# Replacements in a minibinder against tail tube GTA-gp10-like protein

Target, tail tube GTA-gp10-like protein: MAIEEKPFPLDVNEARGEVALWVDDVPLVLAAEMGRLSAVSTRLQCKSLNDLFLRLSDVEAAATVAGIELLTVKGKPLEAITKLKLKHFGDCRVAFLAVLAHHFDGEDPGNVEAADKAA

Starting binder, 72 residues: MREEIIRLLEELARRYGKTPPERSAFRIIKRRLGRERRMREALRRIRAEAGRQRDGDSLIVFLFGVVRALNQ

Modelled complex:
């Protein structure tokens, strides 16, 4: 029985917290650098790191598009967005959470969310 | 107890870790829960939820919730 596992065509540095993701046939590499997390948080008007976690873990279009657009460090995120369908959202939220998990170890108040905007 | 939780997570990864992000998620979860001091509680929570879940992404969201809850 043949098992369909496509080799991932982009270099993924897992030690730096990068995560591979396919949207349809578009390969992406995601990472959660501070600037990128801040951009997602601002786009989604998040109030905290916990709020960002909840928005990215949900199955919703606005957060998914923002995550793909702003967290992609390699690949073609805009092409992926044009091919995005509901069946892709599960893997997207898994990828977003895996990227965010890199920050769970040293969660400091104000590391990502507090640098967003003055409250 | 650590071997028990790792073995469970490896079984779940075989069953549900089919895509690149799912494999990354299980690798991270295994590392984090393998260092957890509250192994018995972690194992109990994971077994209960794994017996009910049919969706890999829902299970992984739950597992990250456990990691977050025990990280503090």
């Amino acid at each position: 029985m043949a098992i369909e596992e496509k080799p991932f065509p982009l270099d993924v540095n897992e030690a730096r917290g990068e995560v591979a993701l396919w949207v349809d046939d578009v390969p992406l590499v995601l990472a959660a650098e501070m600037g990128r997390l801040s951009a997602v948080s601002t786009r989604l008007q998040c109030k905290s790191l916990n709020d960002l976690f909840l928005r990215l873990s949900d199955v919703e279009a606005a957060a998914t598009v923002a995550g793909i657009e702003l967290l992609t460090v390699k690949g073609k995120p805009l092409e992926a967005i044009t091919k995005l369908k509901l069946k892709h959202f599960g893997d997207c939220r898994v990828a977003f959470l895996a990227v965010l998990a890199h920050h769970f170890d040293g969660e400091d108040p104000g590391n990502v969310e507090a640098a967003d905007k003055a409250a | 107890m650590r071997e028990e939780i790792i073995r469970l997570l490896e079984e779940l990864a075989r069953r549900y870790g089919k895509t690149p992000p799912e494999r990354s998620a299980f690798r991270i979860i295994k590392r984090r829960l393998g260092r957890e001091r509250r192994m018995r509680e972690a194992l109990r929570r994971i077994r209960a939820e794994a017996g009910r879940q049919r969706d890999g992404d829902s299970l992984i969201v739950f597992l990250f919730g456990v990691v977050r809850a025990l990280n503090q």

The site centred on a target helix with a hydrophobic face (Val94, Leu97, Ala98, Ala101), flanked by Phe53 and Phe104. Target Asp91 and Arg93 charged one end, and Asp105 the other. The binder engaged it with helices 2 and 4, also reaching a target strand at Ala20 to Trp22.

All complexes were modelled, so structures and binding outcomes alike were predictions rather than measurements.

## Mutant 1

Glutamine in place of Glu22, lysine in place of Arg32 and phenylalanine in place of Arg68 gave a looser predicted binder than the starting design. Binder Lys32 kept the salt bridge to target Asp105, but Phe68 gave up arginine's hydrogen bond to target Asn50 and its packing against Phe53 and Phe104. Binder Asp57 also lost its bridge to target Arg93.

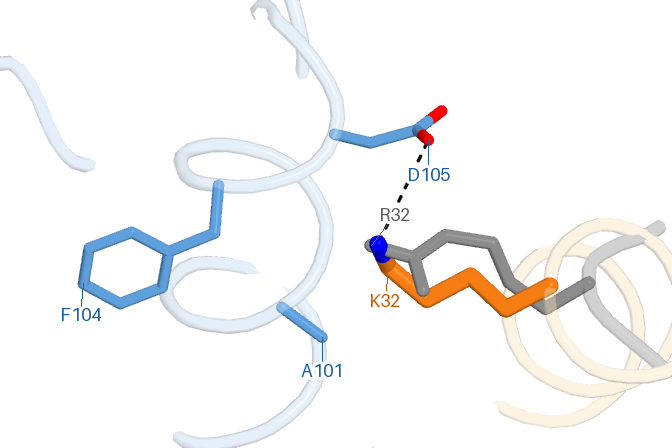
Lysine (orange) in place of binder Arg32 (gray), with target Ala101, Phe104 and Asp105 in blue. Throughout, dashed lines are the polar contacts of just the one model drawn; the text follows the consensus of the predictions, so the two can differ.

## Mutant 2

Binding was evaluated for alanine in place of Ser24, glutamine in place of Asp57 and tryptophan in place of Phe64, which hurt predicted affinity. On helix 4, Trp64 lost target Leu97 and Ala98, suggesting that the larger ring fitted poorly. Neutral Gln57 could not form the salt bridge to target Arg93.

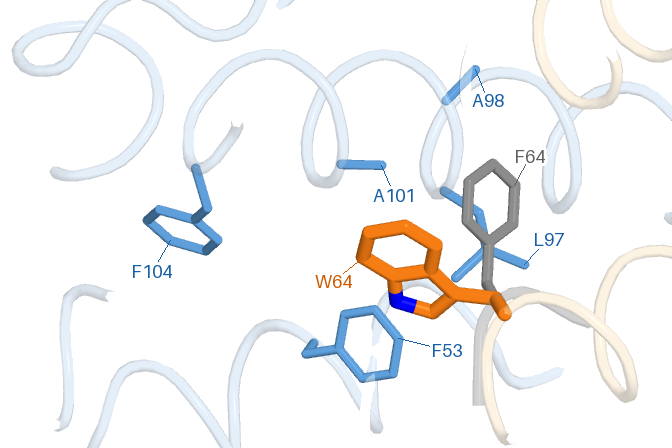
Tryptophan in place of Phe64, with target Phe53, Leu97 and Ala98.

## Mutant 3

Threonine in place of Pro20, glutamate in place of Pro21 and serine in place of Arg27, against this target: strongly unfavorable in prediction. No reliable pose emerged. The prolines opening helix 2 had rested on the target strand, and Arg27 had paired with target Glu14. Glutamate may also have been repelled by target Asp91.

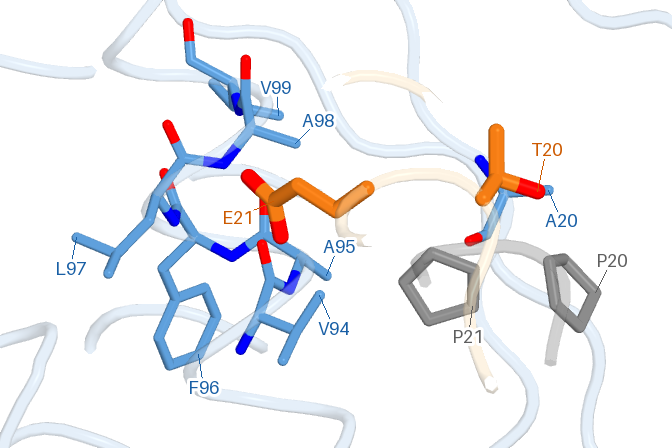
Threonine and glutamate in place of Pro20 and Pro21, overlaid on the earlier pose near target Ala20, Val94 and Ala95.

## Mutant 4

Entry for serine in place of Asp57, phenylalanine in place of Ile60 and leucine in place of Arg68. Predicted verdict: severely impaired binder. It could not be placed with confidence. Phenylalanine may have crowded target Val94, where Ile60 had sat, and leucine's side chain could not hydrogen-bond to target Asn50.

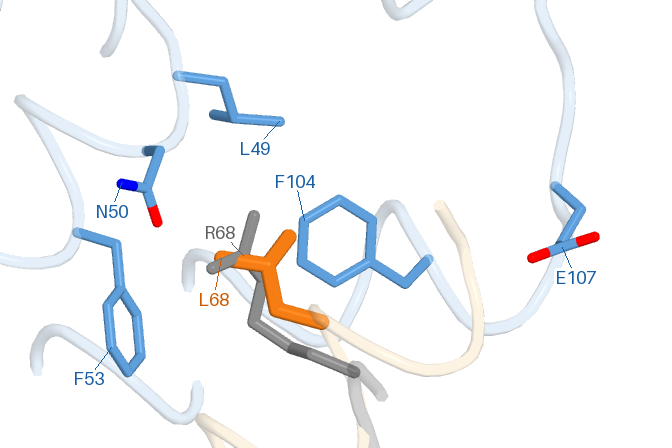
Leucine in place of Arg68, with target Asn50, Phe53 and Phe104.

## Mutant 5

With leucine in place of Ser24, glutamate in place of Ser58 and aspartate in place of Val61, the mutant behaved in modelling as a badly compromised binder. Its position was uncertain. Val61 had lain against target Ser57, Arg93 and Leu97, where burying a charge was probably costly.

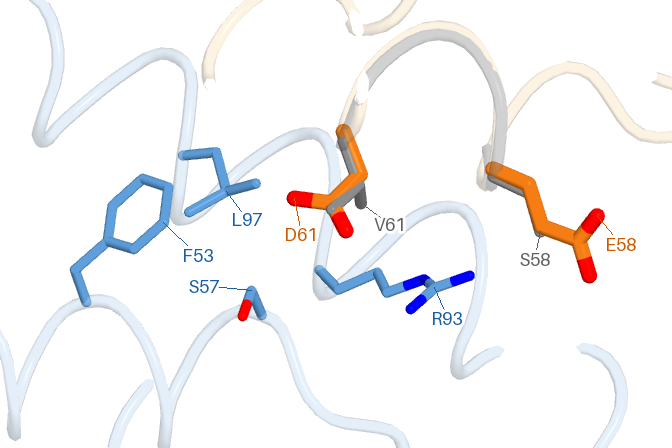
Glutamate and aspartate in place of Ser58 and Val61, overlaid on the earlier pose near target Arg93 and Leu97.

## Mutant 6

Lysine in place of Arg32, asparagine in place of Glu36 and serine in place of Asn71 gave a far tighter predicted binder than the starting design. Lys32 settled against target Ala101, leaving Phe104 and Asp105, and binder Arg35 also lost its bridge to Asp105. Ser71 only grazed the target, and Asn36 made no lasting contact. The contacts did not explain the gain. All three replacements were carried forward in the current lead.

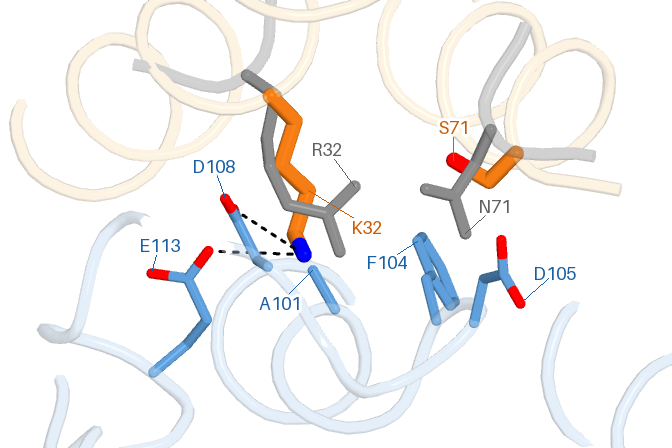
Lysine and serine in place of Arg32 and Asn71, with target Ala101, Phe104 and Asp105.

## Mutant 7

Binding was evaluated for tryptophan in place of Ala25, glutamate in place of Asp57 and tryptophan in place of Phe64, which hurt computed affinity relative to the current lead. Glu57 preserved the bridge to target Arg93. However, the binder shifted, with Trp25 meeting target Leu97 and Ala98 while Trp64 left Phe53 and Ala98. The bulky rings may have displaced the helices.

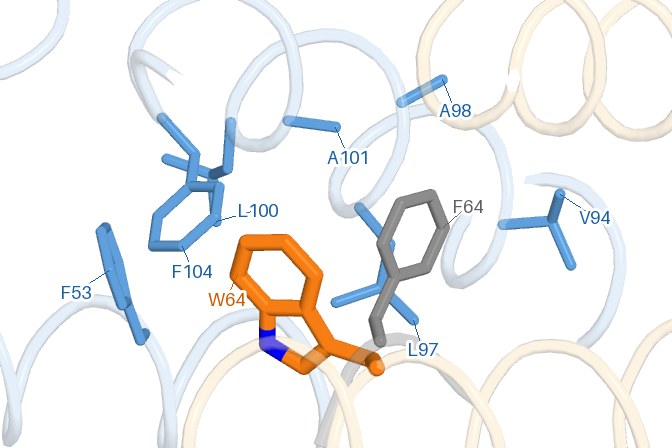
Tryptophan in place of Phe64, with target Phe53, Leu97 and Leu100.

## Mutant 8

Tyrosine in place of Phe64, alanine in place of Ser71 and isoleucine in place of Gln72: strongly unfavorable for predicted binding. Tyr64 retained phenylalanine's contacts except target Phe104, while Ala71 and Ile72 held no steady contact. A hydroxyl in hydrophobic surroundings was a plausible penalty, though the contacts changed little for so large a loss.

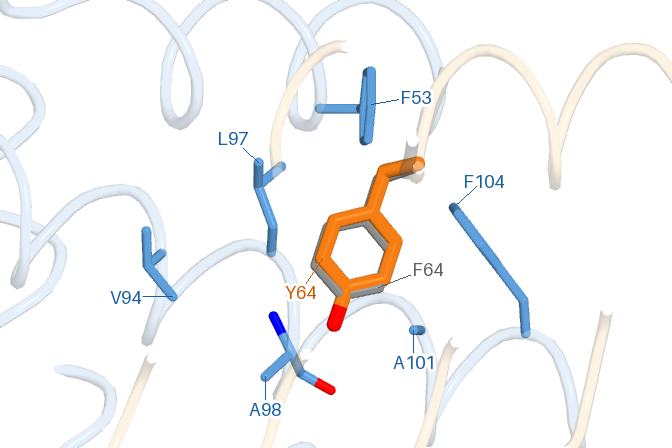
Tyrosine in place of Phe64, with target Phe53, Leu97 and Phe104.

## Mutant 9

Entry for leucine in place of Lys18, histidine in place of Pro21 and tyrosine in place of Arg35. Predicted verdict: severely impaired binder, with no dependable pose. Of these residues, only Pro21 had steadily touched the target, at Leu21, Asp91, Val94 and Ala95, making the loss of its compact ring the likeliest cause.

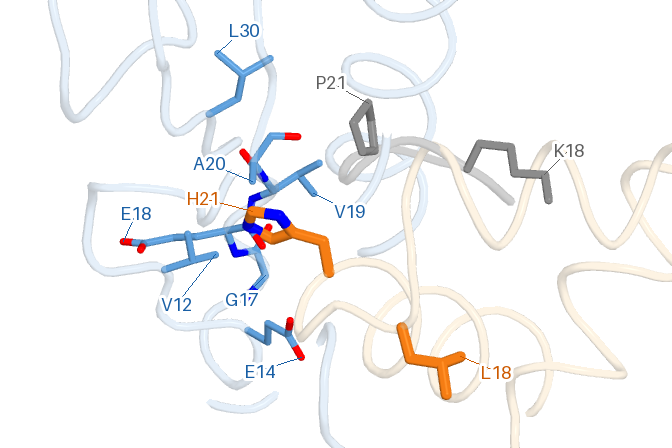
Leucine and histidine in place of Lys18 and Pro21, overlaid on the earlier pose near target Glu14, Val19 and Ala20.

## Mutant 10

With histidine in place of Pro20, alanine in place of Asp57 and proline in place of Arg68, the mutant was modelled as a badly compromised binder of uncertain placement. Pro20 had nestled against target Ala20 and Trp22. Proline at 68, lacking a backbone hydrogen-bond donor, may also have distorted helix 4.

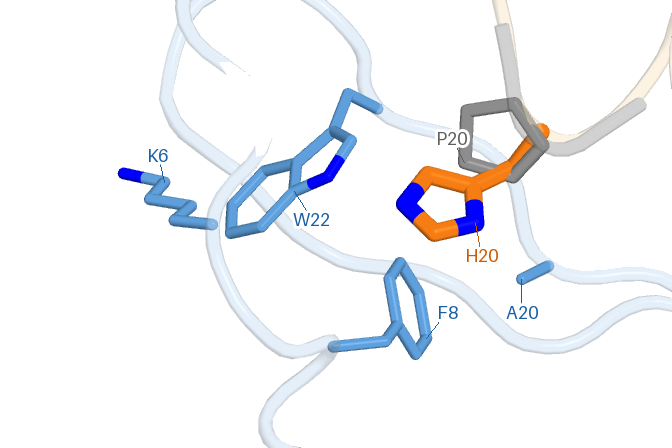
Histidine in place of Pro20, with target Phe8, Ala20 and Trp22.

## Mutant 11

Arginine in place of Glu22 and valine in place of both Ile28 and Asp57 gave a far looser predicted binder than the current lead. No trustworthy pose was available to explain it. Ile28 had touched target Ala98 and Asp57 had paired with target Arg93; valine, a modest helix former, may have weakened both binding helices.

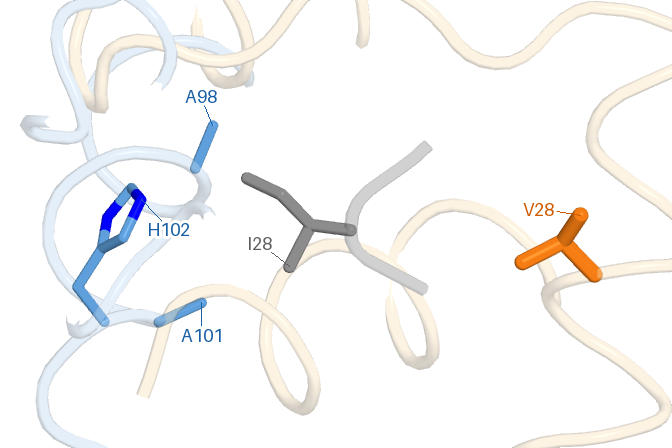
Valine in place of Ile28, overlaid on the earlier pose near target Ala98, Ala101 and His102.

## Mutant 12

Binding was evaluated for isoleucine in place of Pro20, valine in place of Ala25 and tyrosine in place of Arg31, which greatly hurt expected affinity and left the pose unresolved. Ala25 had only brushed the target and Arg31 had no stable partner there, so suspicion fell on losing proline's fit against target Trp22.

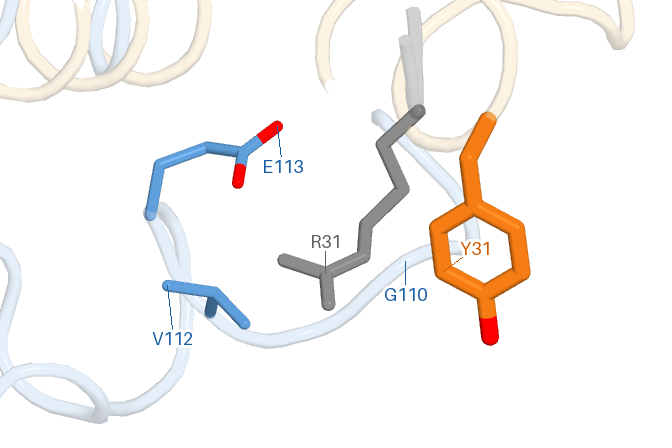
Tyrosine in place of Arg31, overlaid on the earlier pose near target Gly110, Val112 and Glu113.

## Mutant 13

Asparagine in place of Thr19, alanine in place of Arg27 and glutamine in place of Asp57: unfavorable for predicted binding. In the loop, Asn19 kept the hydrogen bond to target Asp91, and Gln57 added another. But the binder moved and its salt bridges to target Glu14 and Arg93 disappeared, perhaps outweighing that gain.

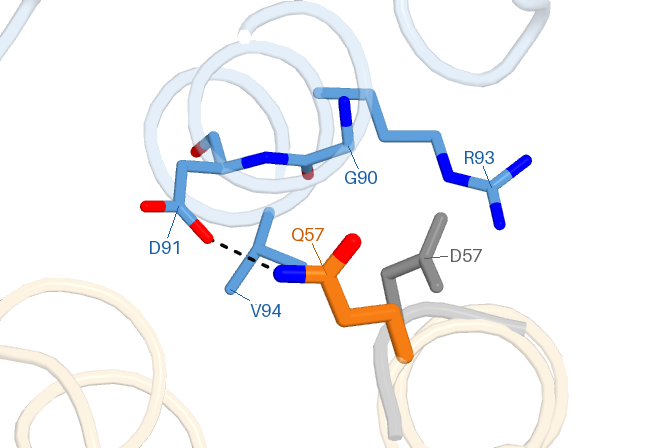
Glutamine in place of Asp57, with target Gly90, Asp91 and Arg93.

## Mutant 14

Entry for leucine in place of Ile5, glutamine in place of Glu22 and alanine in place of Asp57. Predicted verdict: improved binder. Glu22 had held a negative charge near target Asp91, whereas neutral Gln22 hydrogen-bonded to it. Ala57 stayed against target Gly90 without the Arg93 bridge, binder Val67 gained target Phe104, and Leu5 lay outside the interface. Relieved repulsion plausibly helped, although Gln22 and Ala57 had each appeared in losing combinations. This mutant became the current lead.

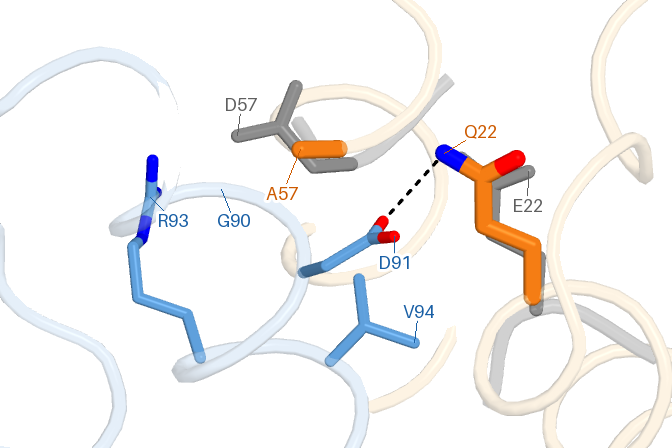
Glutamine and alanine in place of Glu22 and Asp57, with target Gly90, Asp91 and Arg93.

## Mutant 15

With glutamine in place of Ala13, arginine in place of Lys32 and phenylalanine in place of Leu33, the mutant behaved in prediction as a badly compromised binder. Arg32 kept the bridge to target Asp105 that lysine made in the current lead, adding a hydrogen bond to the backbone of target Ala101. Binder Val67 lost target Phe104, which hardly explained the drop. Gln13 and Phe33, off the interface, may have disturbed the fold.

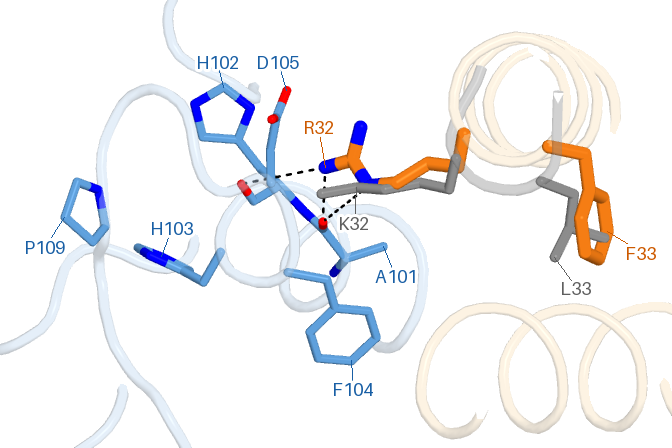
Arginine and phenylalanine in place of Lys32 and Leu33, with target Ala101, Phe104 and Asp105.

## Mutant 16

Valine in place of Ile28, proline in place of Arg37 and phenylalanine in place of Arg68 gave a binder predicted to be about as tight as the current lead. The shorter Val28 only skimmed target Ala98 and His102, and Pro37 sat in a loop off the interface. Phe68 lost the hydrogen bond to target Asn50 and contact with Phe53, but lay against Leu49, Asn50 and Phe104, possibly compensating. None was carried forward.

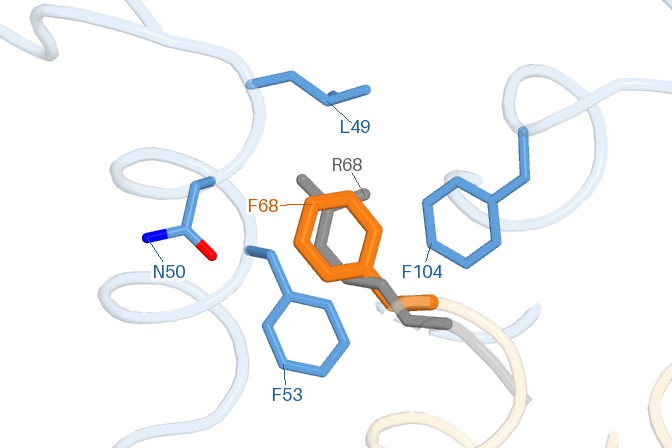
Phenylalanine in place of Arg68, with target Leu49, Asn50 and Phe104.

## What the predictions favored

The best design was mutant 14, predicted to bind far better than the start: MREELIRLLEELARRYGKTPPQRSAFRIIKRKLGRNRRMREALRRIRAEAGRQRDGASLIVFLFGVVRALSQ

It carried Leu5, Gln22, Lys32, Asn36, Ala57 and Ser71.

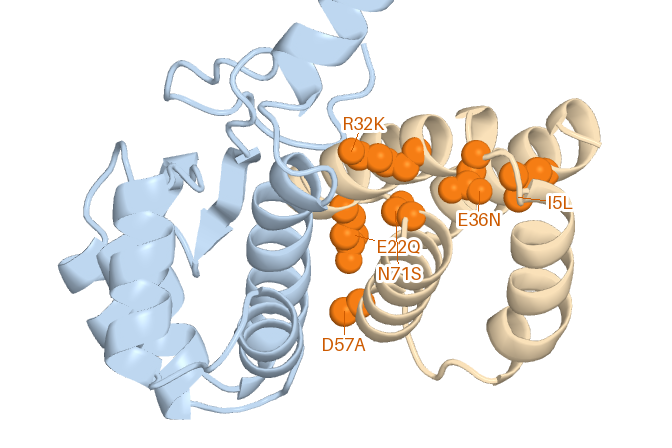
The final complex, with the target pale blue, the binder pale orange and side chains changed from the start as orange spheres.

Replacements always came in groups, so individual preferences remained inferences. The predictions favored hydrophobic binder residues Ile28, Ile60, Val61, Phe64 and Val67 along the target helix, with Pro20 and Pro21 against the strand. Around these they favored complementary polar groups: Thr19 and neutral Gln22 at target Asp91, Arg27 at target Glu14 and Lys32 near target Asp105. Alanine sufficed at binder position 57, and position 68 took arginine or, in one combination, phenylalanine.

The predictions disfavored combinations that replaced either proline, enlarged Phe64 to tryptophan or tyrosine, put bulk at 60 or charge at 61, removed Arg27, or introduced proline into helix 4.